Edits to an antibody Fv against Bacteroidota ClpX

The target was the ATP-dependent Clp protease ATP-binding subunit ClpX from Bacteroidota, possibly a single domain: MPVLTYLHPLDRKALRTILTEPKNALVKQYHKLFDLDGVKLKIEDEVLDYIVDTSIEYKLGARGLRSICEAIMVDAMYETPSQAKKSLVIKLDYAKKKIDKFTGILAASA

Starting Fv, numbered sequentially along each chain: VH: QVQLVQSGAEVKKPGASVKVSCKASGYNLNDHLMHWVRQAPGQGLEWMGETFDGDSDITYNEKFKGKATMTRDTSTSTAYMELSSLRSEDTAVYYCTIDDNYDSGDSYWGQGTLVTVSS VL: DIVMTQTPLSLSVTPGQPASISCRSSQSLVVRRGDNRLEWYLQKPGQSPKLLIYKASNRISGVPDRFSGSGSGTDFTLKISRVEAEDVGVYYCFQDYGKPDTFGQGTKLEIK

Here is the predicted structure of the unmutated complex.
């Protein structure tokens, strides 16, 4: 398909797929990064949906997925080495807190 | 307080199956790695496999693939391990254990379930 | 599989004297951030195993400070500075760096 001119719901599905499915998907990259530190990562599905919905709401596109993921994962990666943990679950309340801080900064900068 | 309570001892004949339960209190099973470890009489500890995120992420030690089946029921906070086609060398104490994911790194062990396979 | 080799396999110690247990892995257990994925367990007679040391050198809360872990990469040691009667049991090193996770053979500690 050379060009996609679809409505908003198809854009949501495309962003969700970009986030999780390709070999170089952001979710797969974070799984690998945590695995290098000996930590098994799980990101709840509702967190993935919230990431996509945030990118759509703020019109950030596919590039916005990386920024939103960074808002969550930089803090999670910083906090993990001080703990004797073998796994980490990114839950929605944690993700919302980090993402809302990020989007609040975007709004203030405007 | 975290507790793991396993089902009672079992005596089985060769060829039978057994299902060991491990009930957790004080933890959400979906948030934690759970492991199964066996100890044959007079022997050391042997890791059998782990589960994470319910039934969607399971890693078996290849030695036990096809022998052991690990499942969880999060509504009852209970994990299960089923052993099939039992042989006398499957006689062992079977432990469940979970790690304390965001605390001191402590791990919690069930009391063990003796499975005896005799002809 | 990562092989974990403990020495000695049996140790008899006079109360109050030190004890030392070696654990060697067939490959490095160091993850990218420098942590060693090496643990020490004690199984007292008739009991389930209990974690003593995680990340090679960190004591679990409630473990007496006479227990210390050291080492990195492939070479690890558990030391007990002054052995007490309650320390009797079998000590296992354990790795979860690679799958399958593996234990050492165990070191039985007895009091003379």
């Amino acid at each position: 398909m050379p060009v996609l001119t679809y409505l908003h719901p198809l854009d949501r599905k495309a962003l969700r797929t970009i986030l999780t499915e390709p070999k170089n998907a952001l979710v797969k990259q974070y799984h690998k990064l945590f695995d290098l530190d000996g930590v098994k990562l799980k990101i709840e599905d509702e967190v993935l949906d919230y990431i996509v919905d945030t990118s759509i709401e703020y019109k950030l596109g596919a590039r916005g997925l990386r920024s939103i993921c960074e808002a969550i994962m930089v803090d999670a990666m910083y906090e993990t080495p001080s703990q004797a943990k073998k796994s980490l679950v990114i839950k929605l309340d944690y993700a919302k807190k980090k993402i809302d801080k990020f989007t609040g900064i975007l709004a203030a900068s405007a | 307080q975290v507790q793991l309570v396993q089902s009672g001892a079992e005596v089985k004949k060769p060829g039978a199956s057994v299902k060991v339960s491990c009930k957790a209190s004080g933890y959400n099973l979906n948030d934690h790695l759970m492991h199964w470890v066996r100890q044959a009489p007079g022997q050391g500890l042997e890791w059998m496999g782990e589960t994470f995120d319910g039934d969607s992420d399971i890693t078996y030690n290849e030695k036990f693939k096809g022998k052991a089946t690990m499942t969880r029921d999060t509504s009852t906070s209970t994990a299960y391990m089923e052993l099939s086609s039992l042989r006398s060398e499957d006689t062992a104490v079977y432990y469940c254990t979970i790690d304390d994911n965001y605390d001191s790194g402590d791990s919690y062990w069930g009391q063990g379930t003796l499975v005896t396979v005799s002809s | 599989d990562i092989v974990m080799t403990q020495t000695p396999l049996s140790l008899s110690v006079t109360p109050g004297q030190p004890a030392s247990i070696s654990c060697r892995s067939s490959q490095s257990l160091v993850v990218r951030r420098g942590d060693n994925r090496l643990e020490w367990y004690l199984q007292k007679p008739g009991q389930s195993p209990k974690l003593l040391i995680y990340k090679a050198s960190n004591r679990i809360s409630g473990v007496p400070d006479r227990f210390s872990g050291s080492g990195s990469g492939t070479d690890f040691t558990l030391k007990i500075s002054r052995v007490e009667a309650e320390d009797v049991g079998v000590y296992y090193c354990f790795q979860d760096y690679g799958k399958p996770d593996t234990f050492g053979q165990g070191t039985k500690l007895e009091i003379k």

All structures and binding effects were computed rather than measured.

The first variant was heavy-chain D31P/D100G. D31, in CDR-H1, had formed a salt bridge with target K91 but lay near like-charged target E44; D100 had no steady contact. Predicted binding was about the same, and neither edit was kept. P31 lost the bridge, while heavy-chain Y102 gained a backbone hydrogen bond to target A84. Gains and losses may have cancelled.

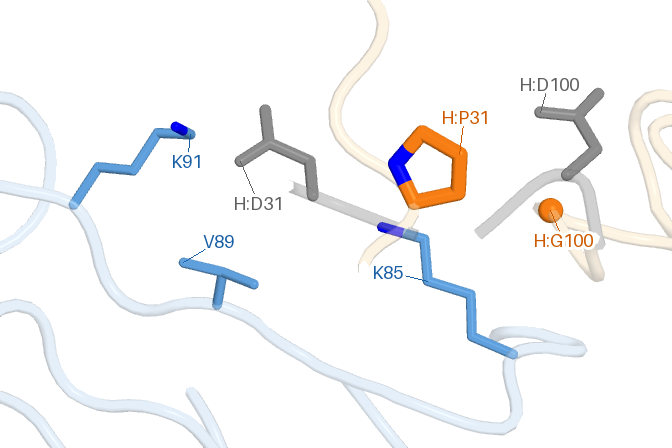
Heavy-chain D31P/D100G near target K85, V89 and K91, with old side chains gray, new ones orange and target residues blue. Throughout, dashed lines are the polar contacts of just the one model drawn; the description keeps to bonds found in a majority of the models.

Heavy-chain L33V/N101K changed L33, which lay against target K40, K86 and S87, and CDR-H3 residue N101, which hydrogen-bonded to target S87. The computed call was weaker binding. V33 reached only K40, and K101 gave up the hydrogen bonds and approached target K86, probably meeting repulsion.

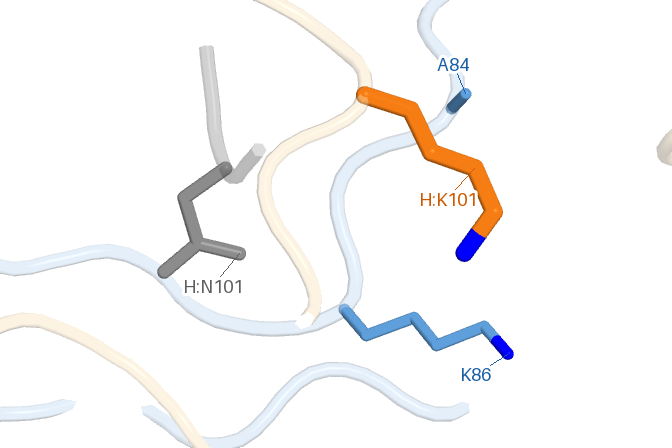
Heavy-chain N101K near target A84 and K86, with the old binder overlaid on the new pose.

Heavy-chain N30T was paired with light-chain V31T. N30 had grazed target K42 and V89, and V31, in CDR-L1, had rested on target D37. Placed in the working design, the pair left modelled binding unchanged and was not retained. Neither threonine made a firm contact, suggesting that the original contacts contributed little.

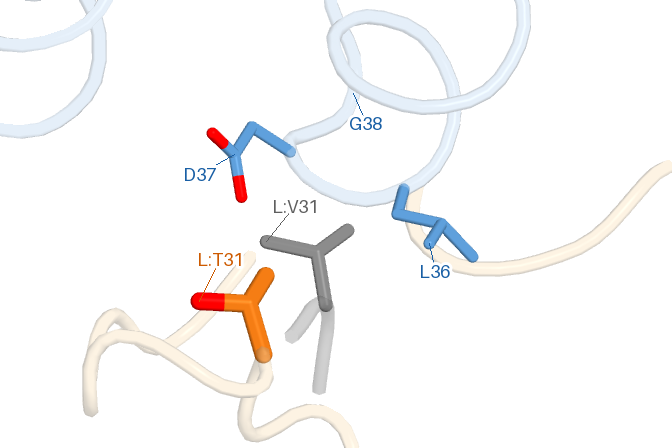
Light-chain V31T near target L36, D37 and G38.

Heavy-chain F52W accompanied light-chain D96L. F52, in CDR-H2, had covered target strand residues K40, K42, S87 and V89; D96, in CDR-L3, had formed a salt bridge with target K86. Predicted affinity declined. W52 touched the same residues, but the pose shifted, and L96 met K86 without a complementary charge. Added bulk or the lost bridge could have been responsible.

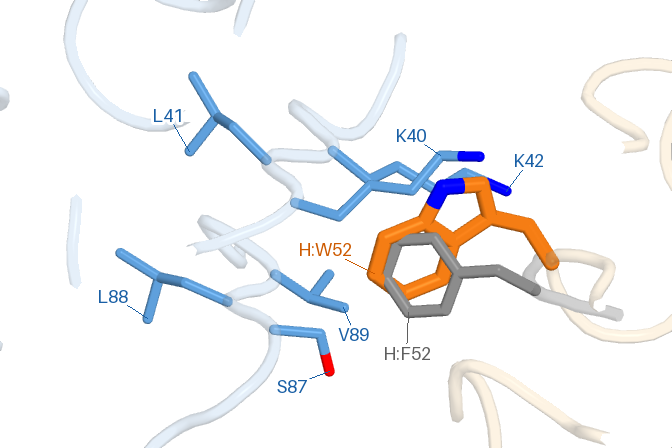
Heavy-chain F52W near target K40, K42, S87 and V89.

Heavy-chain G105P was combined with light-chain V31T. G105 had only brushed target A84, while V31 contacted target D37. Per the model, binding moved neither up nor down, and the working design stood. P105 settled against A84, but heavy-chain contacts with target S87 and V89 loosened, perhaps offsetting this.

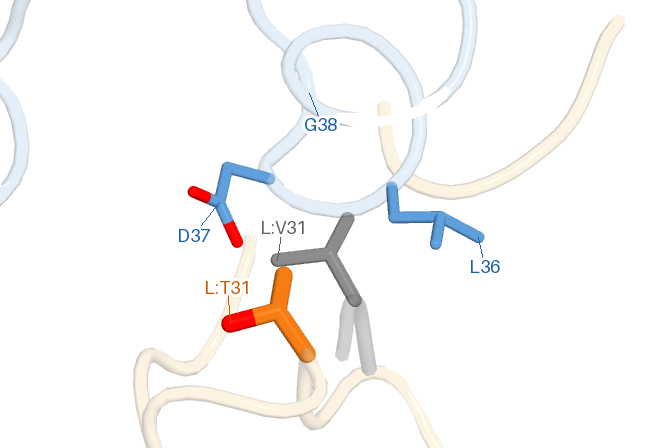
Light-chain V31T near target L36, D37 and G38.

Heavy-chain D53E/N101F altered the D53 salt bridge to target K42 and the N101 hydrogen bonds to target S87. This variant was predicted to bind worse. E53 still touched K42 but formed no bridge, and F101 merely grazed target K85. Reach, as well as charge, apparently mattered at position 53.

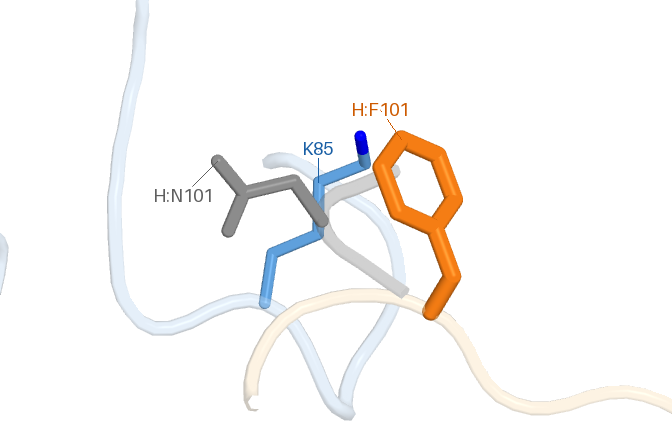
Heavy-chain N101F near target K85, with the old binder overlaid on the new pose.

Heavy-chain D99E and light-chain V31I each lengthened a side chain. D99, in CDR-H3, had been salt-bridged to target K86, and V31 had touched target D37. The computed call was stronger binding, and this became the working design. E99 exchanged the bridge for hydrogen bonds to the K86 backbone and target S87, while I31 stayed on D37. Glutamate's longer reach may have helped, although neither edit was tested alone.

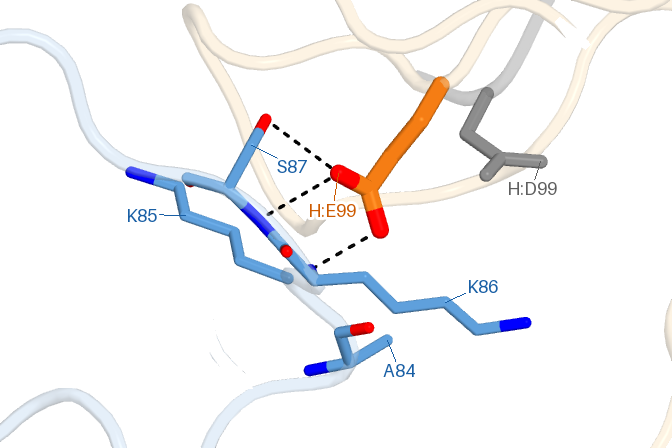
Heavy-chain D99E near target A84, K85, K86 and S87.

Heavy-chain N101R was joined by light-chain Y54K. N101 now made a backbone hydrogen bond to target K85; framework residue Y54 lay against target Q83 and A84 and bonded to the target S82 backbone. The pair shifted modelled binding unfavorably. R101 kept its bond, but K54 lost Q83 and S82 and approached target K86. Extra positive charge probably suited this lysine-rich loop poorly.

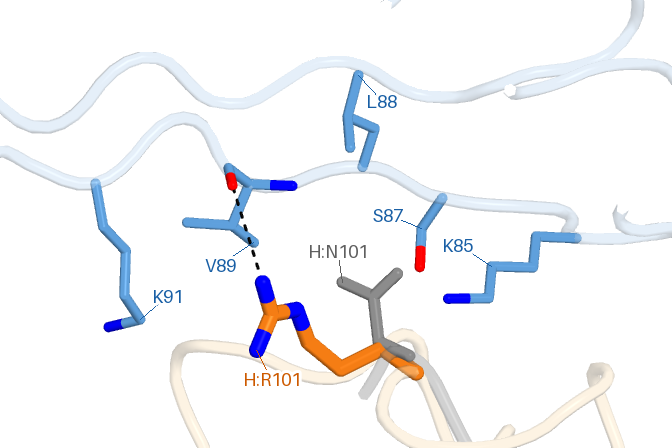
Heavy-chain N101R near target K85, S87, V89 and K91.

Heavy-chain F52M came with light-chain R32Y. F52 had covered the target strands, and R32 had formed a salt bridge with target D37 and contacted target L33 and L36. Predicted affinity fell below that of the working design. M52 lost target V89, and Y32 only skimmed L36. Removing the charge opposite D37 was a plausible cause, as was losing the ring.

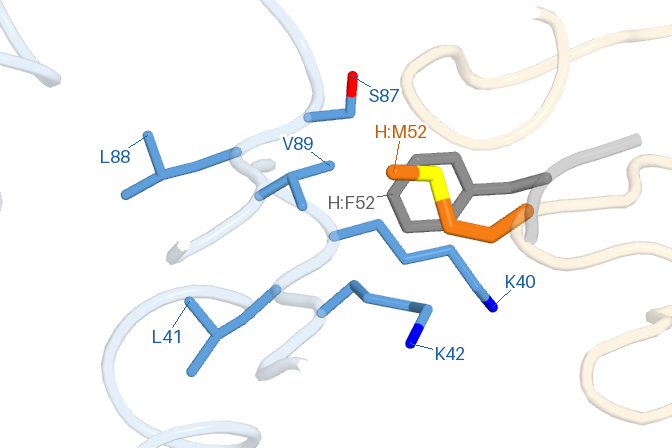
Heavy-chain F52M near target K40, K42, S87 and V89.

Light-chain I60L/D96H changed a marginal CDR-L2 contact with target A84 and the salt bridge to target K86. Per the model, binding moved downward. L60 made no steady contact, and H96 touched K86 without bridging it. As with leucine, the result suggested that position 96 needed its negative charge.

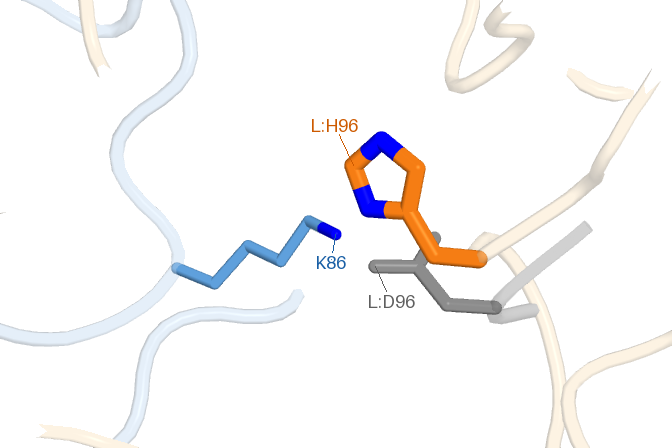
Light-chain D96H near target K86.

Heavy-chain Y102E was paired with light-chain D35Y. Y102, in CDR-H3, had no steady contact, and D35, in CDR-L1, had grazed target P81. The variant was predicted to bind better and became the working design. Y35 packed against target helix residues P81 and S82, E102 brushed target K85, and heavy-chain D31 gained a salt bridge to target K42. Aromatic packing on proline and added negative charge near lysines could both have helped.

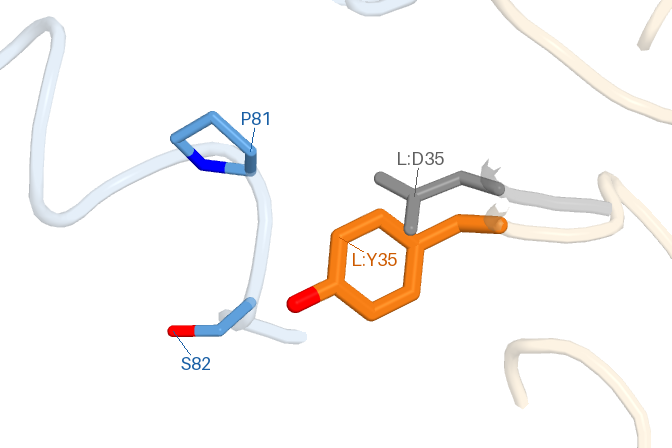
Light-chain D35Y near target P81 and S82.

Heavy-chain D31N accompanied light-chain Y54Q. D31 now bridged target K42 and K91, and Y54 rested on target A84. The computed call was reduced binding. N31 replaced the bridges with a hydrogen bond to K42, while Q54 still touched A84. The D31 charge may have mattered more now that it also engaged K42.

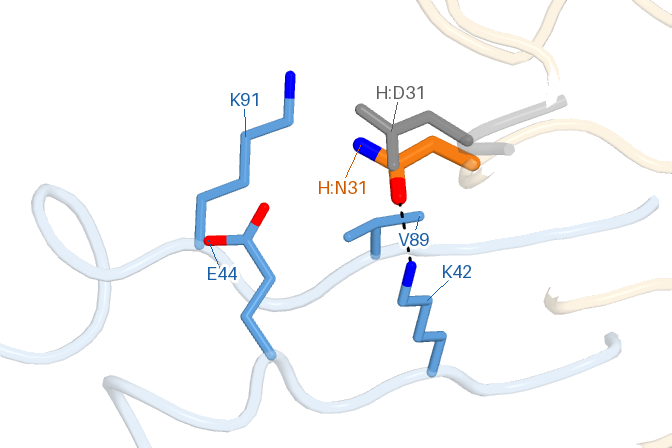
Heavy-chain D31N near target K42, E44, V89 and K91.

Light-chain R33F/R37M replaced CDR-L1 arginines. R33 had touched target P81 and bridged target D37; R37 had hydrogen-bonded to the target G38 backbone. The pair shifted modelled binding favorably and was carried forward. F33 lay against target Y78 and P81, light-chain I31 also reached P81, and light-chain R32 kept its D37 bridge, while M37 made only glancing contacts. Nonpolar packing on the helix plausibly outweighed the lost polar bonds.

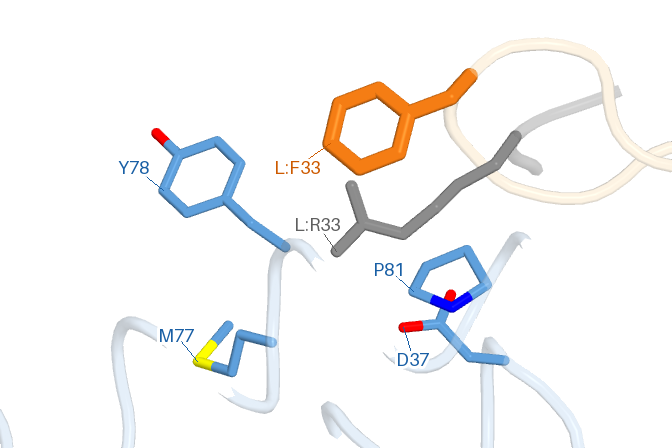
Light-chain R33F near target D37, M77, Y78 and P81.

Heavy-chain D31M was combined with light-chain Y54N. D31 had bridged target K42 and K91, and Y54 had contacted target Q83 and A84. Predicted affinity declined sharply. The complex could not be placed reliably, so new contacts could not explain the result, although the same charge and ring had been removed in D31N/Y54Q.

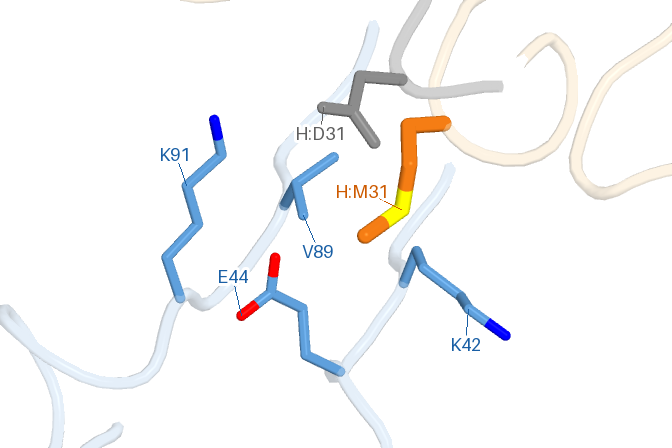
Heavy-chain D31M near target K42, E44, V89 and K91.

Heavy-chain F52N/N101T changed F52, which covered target K40, K42 and S87, and N101, now only loosely touching the target. Per the model, binding moved steeply downward. N52 scarcely reached the lysines, T101 grazed target K85, and heavy-chain D31 lost its K42 bridge. The ring had probably supported neighboring contacts by lying across the lysines' hydrocarbon stems.

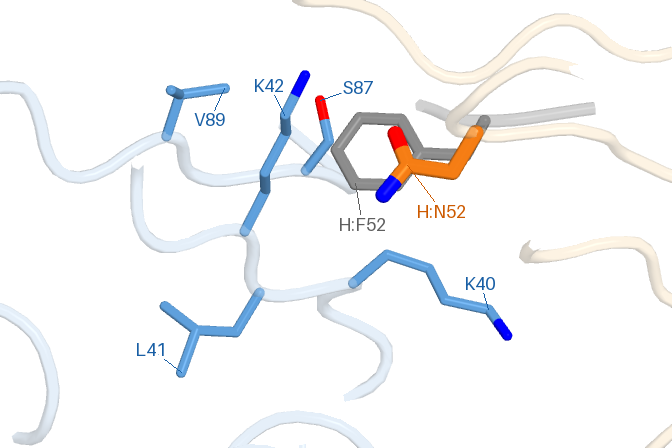
Heavy-chain F52N near target K40, K42, S87 and V89.

Heavy-chain F52D/N101L replaced the same strand-covering ring and loosely engaged asparagine. The variant was predicted to bind far worse. D52 formed a salt bridge with target K40, but heavy-chain E50 lost its own, heavy-chain D31 released target K42, and L101 only brushed target S87. Another acid apparently could not substitute for the ring's packing.

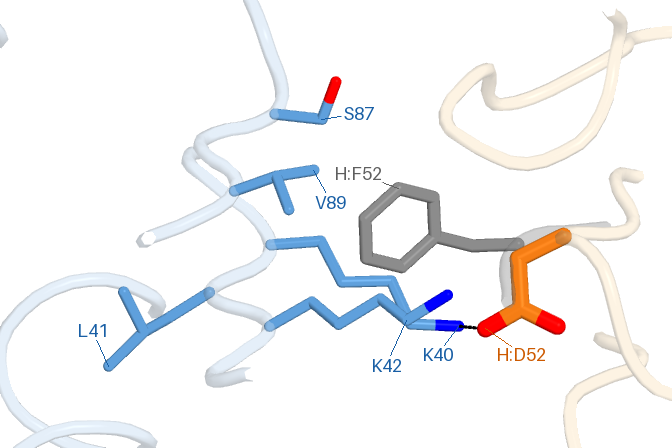
Heavy-chain F52D near target K40, K42, S87 and V89.

The best design carried heavy-chain D99E/Y102E and light-chain V31I/R33F/D35Y/R37M. It had a confidently modelled interface and was predicted to bind far better than the start: VH: QVQLVQSGAEVKKPGASVKVSCKASGYNLNDHLMHWVRQAPGQGLEWMGETFDGDSDITYNEKFKGKATMTRDTSTSTAYMELSSLRSEDTAVYYCTIEDNEDSGDSYWGQGTLVTVSS VL: DIVMTQTPLSLSVTPGQPASISCRSSQSLVIRFGYNMLEWYLQKPGQSPKLLIYKASNRISGVPDRFSGSGSGTDFTLKISRVEAEDVGVYYCFQDYGKPDTFGQGTKLEIK

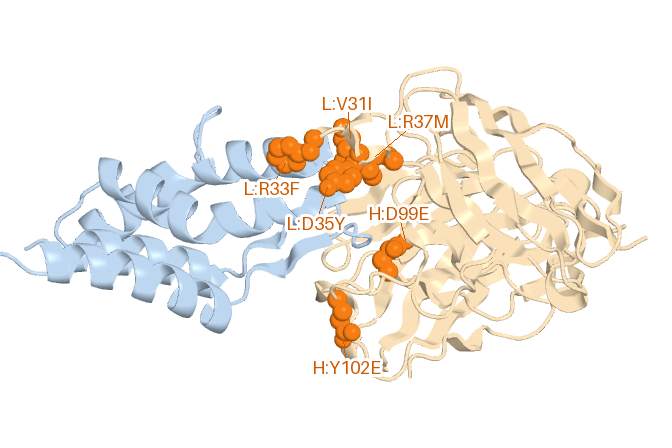
The final complex, with the target pale blue, the binder pale orange and side chains differing from the start as orange spheres.

Overall, the predictions favored acids facing the target's lysines: heavy-chain E50 and D57 at K40, heavy-chain D53 at K42, heavy-chain D31 at K42 and K91, and light-chain E39 and D96 at K86, which heavy-chain E99 also touched. They favored aromatic rings at heavy-chain F52 over the target strands, light-chain F33 and Y35 around target P81, and light-chain Y54 on target Q83 and A84, with light-chain R32 opposite target D37. They disfavored neutralizing light-chain D96, adding positive charge near target K86, and replacing heavy-chain F52, heavy-chain N101 or light-chain Y54. Because edits were always paired, these preferences for individual positions remained inferences.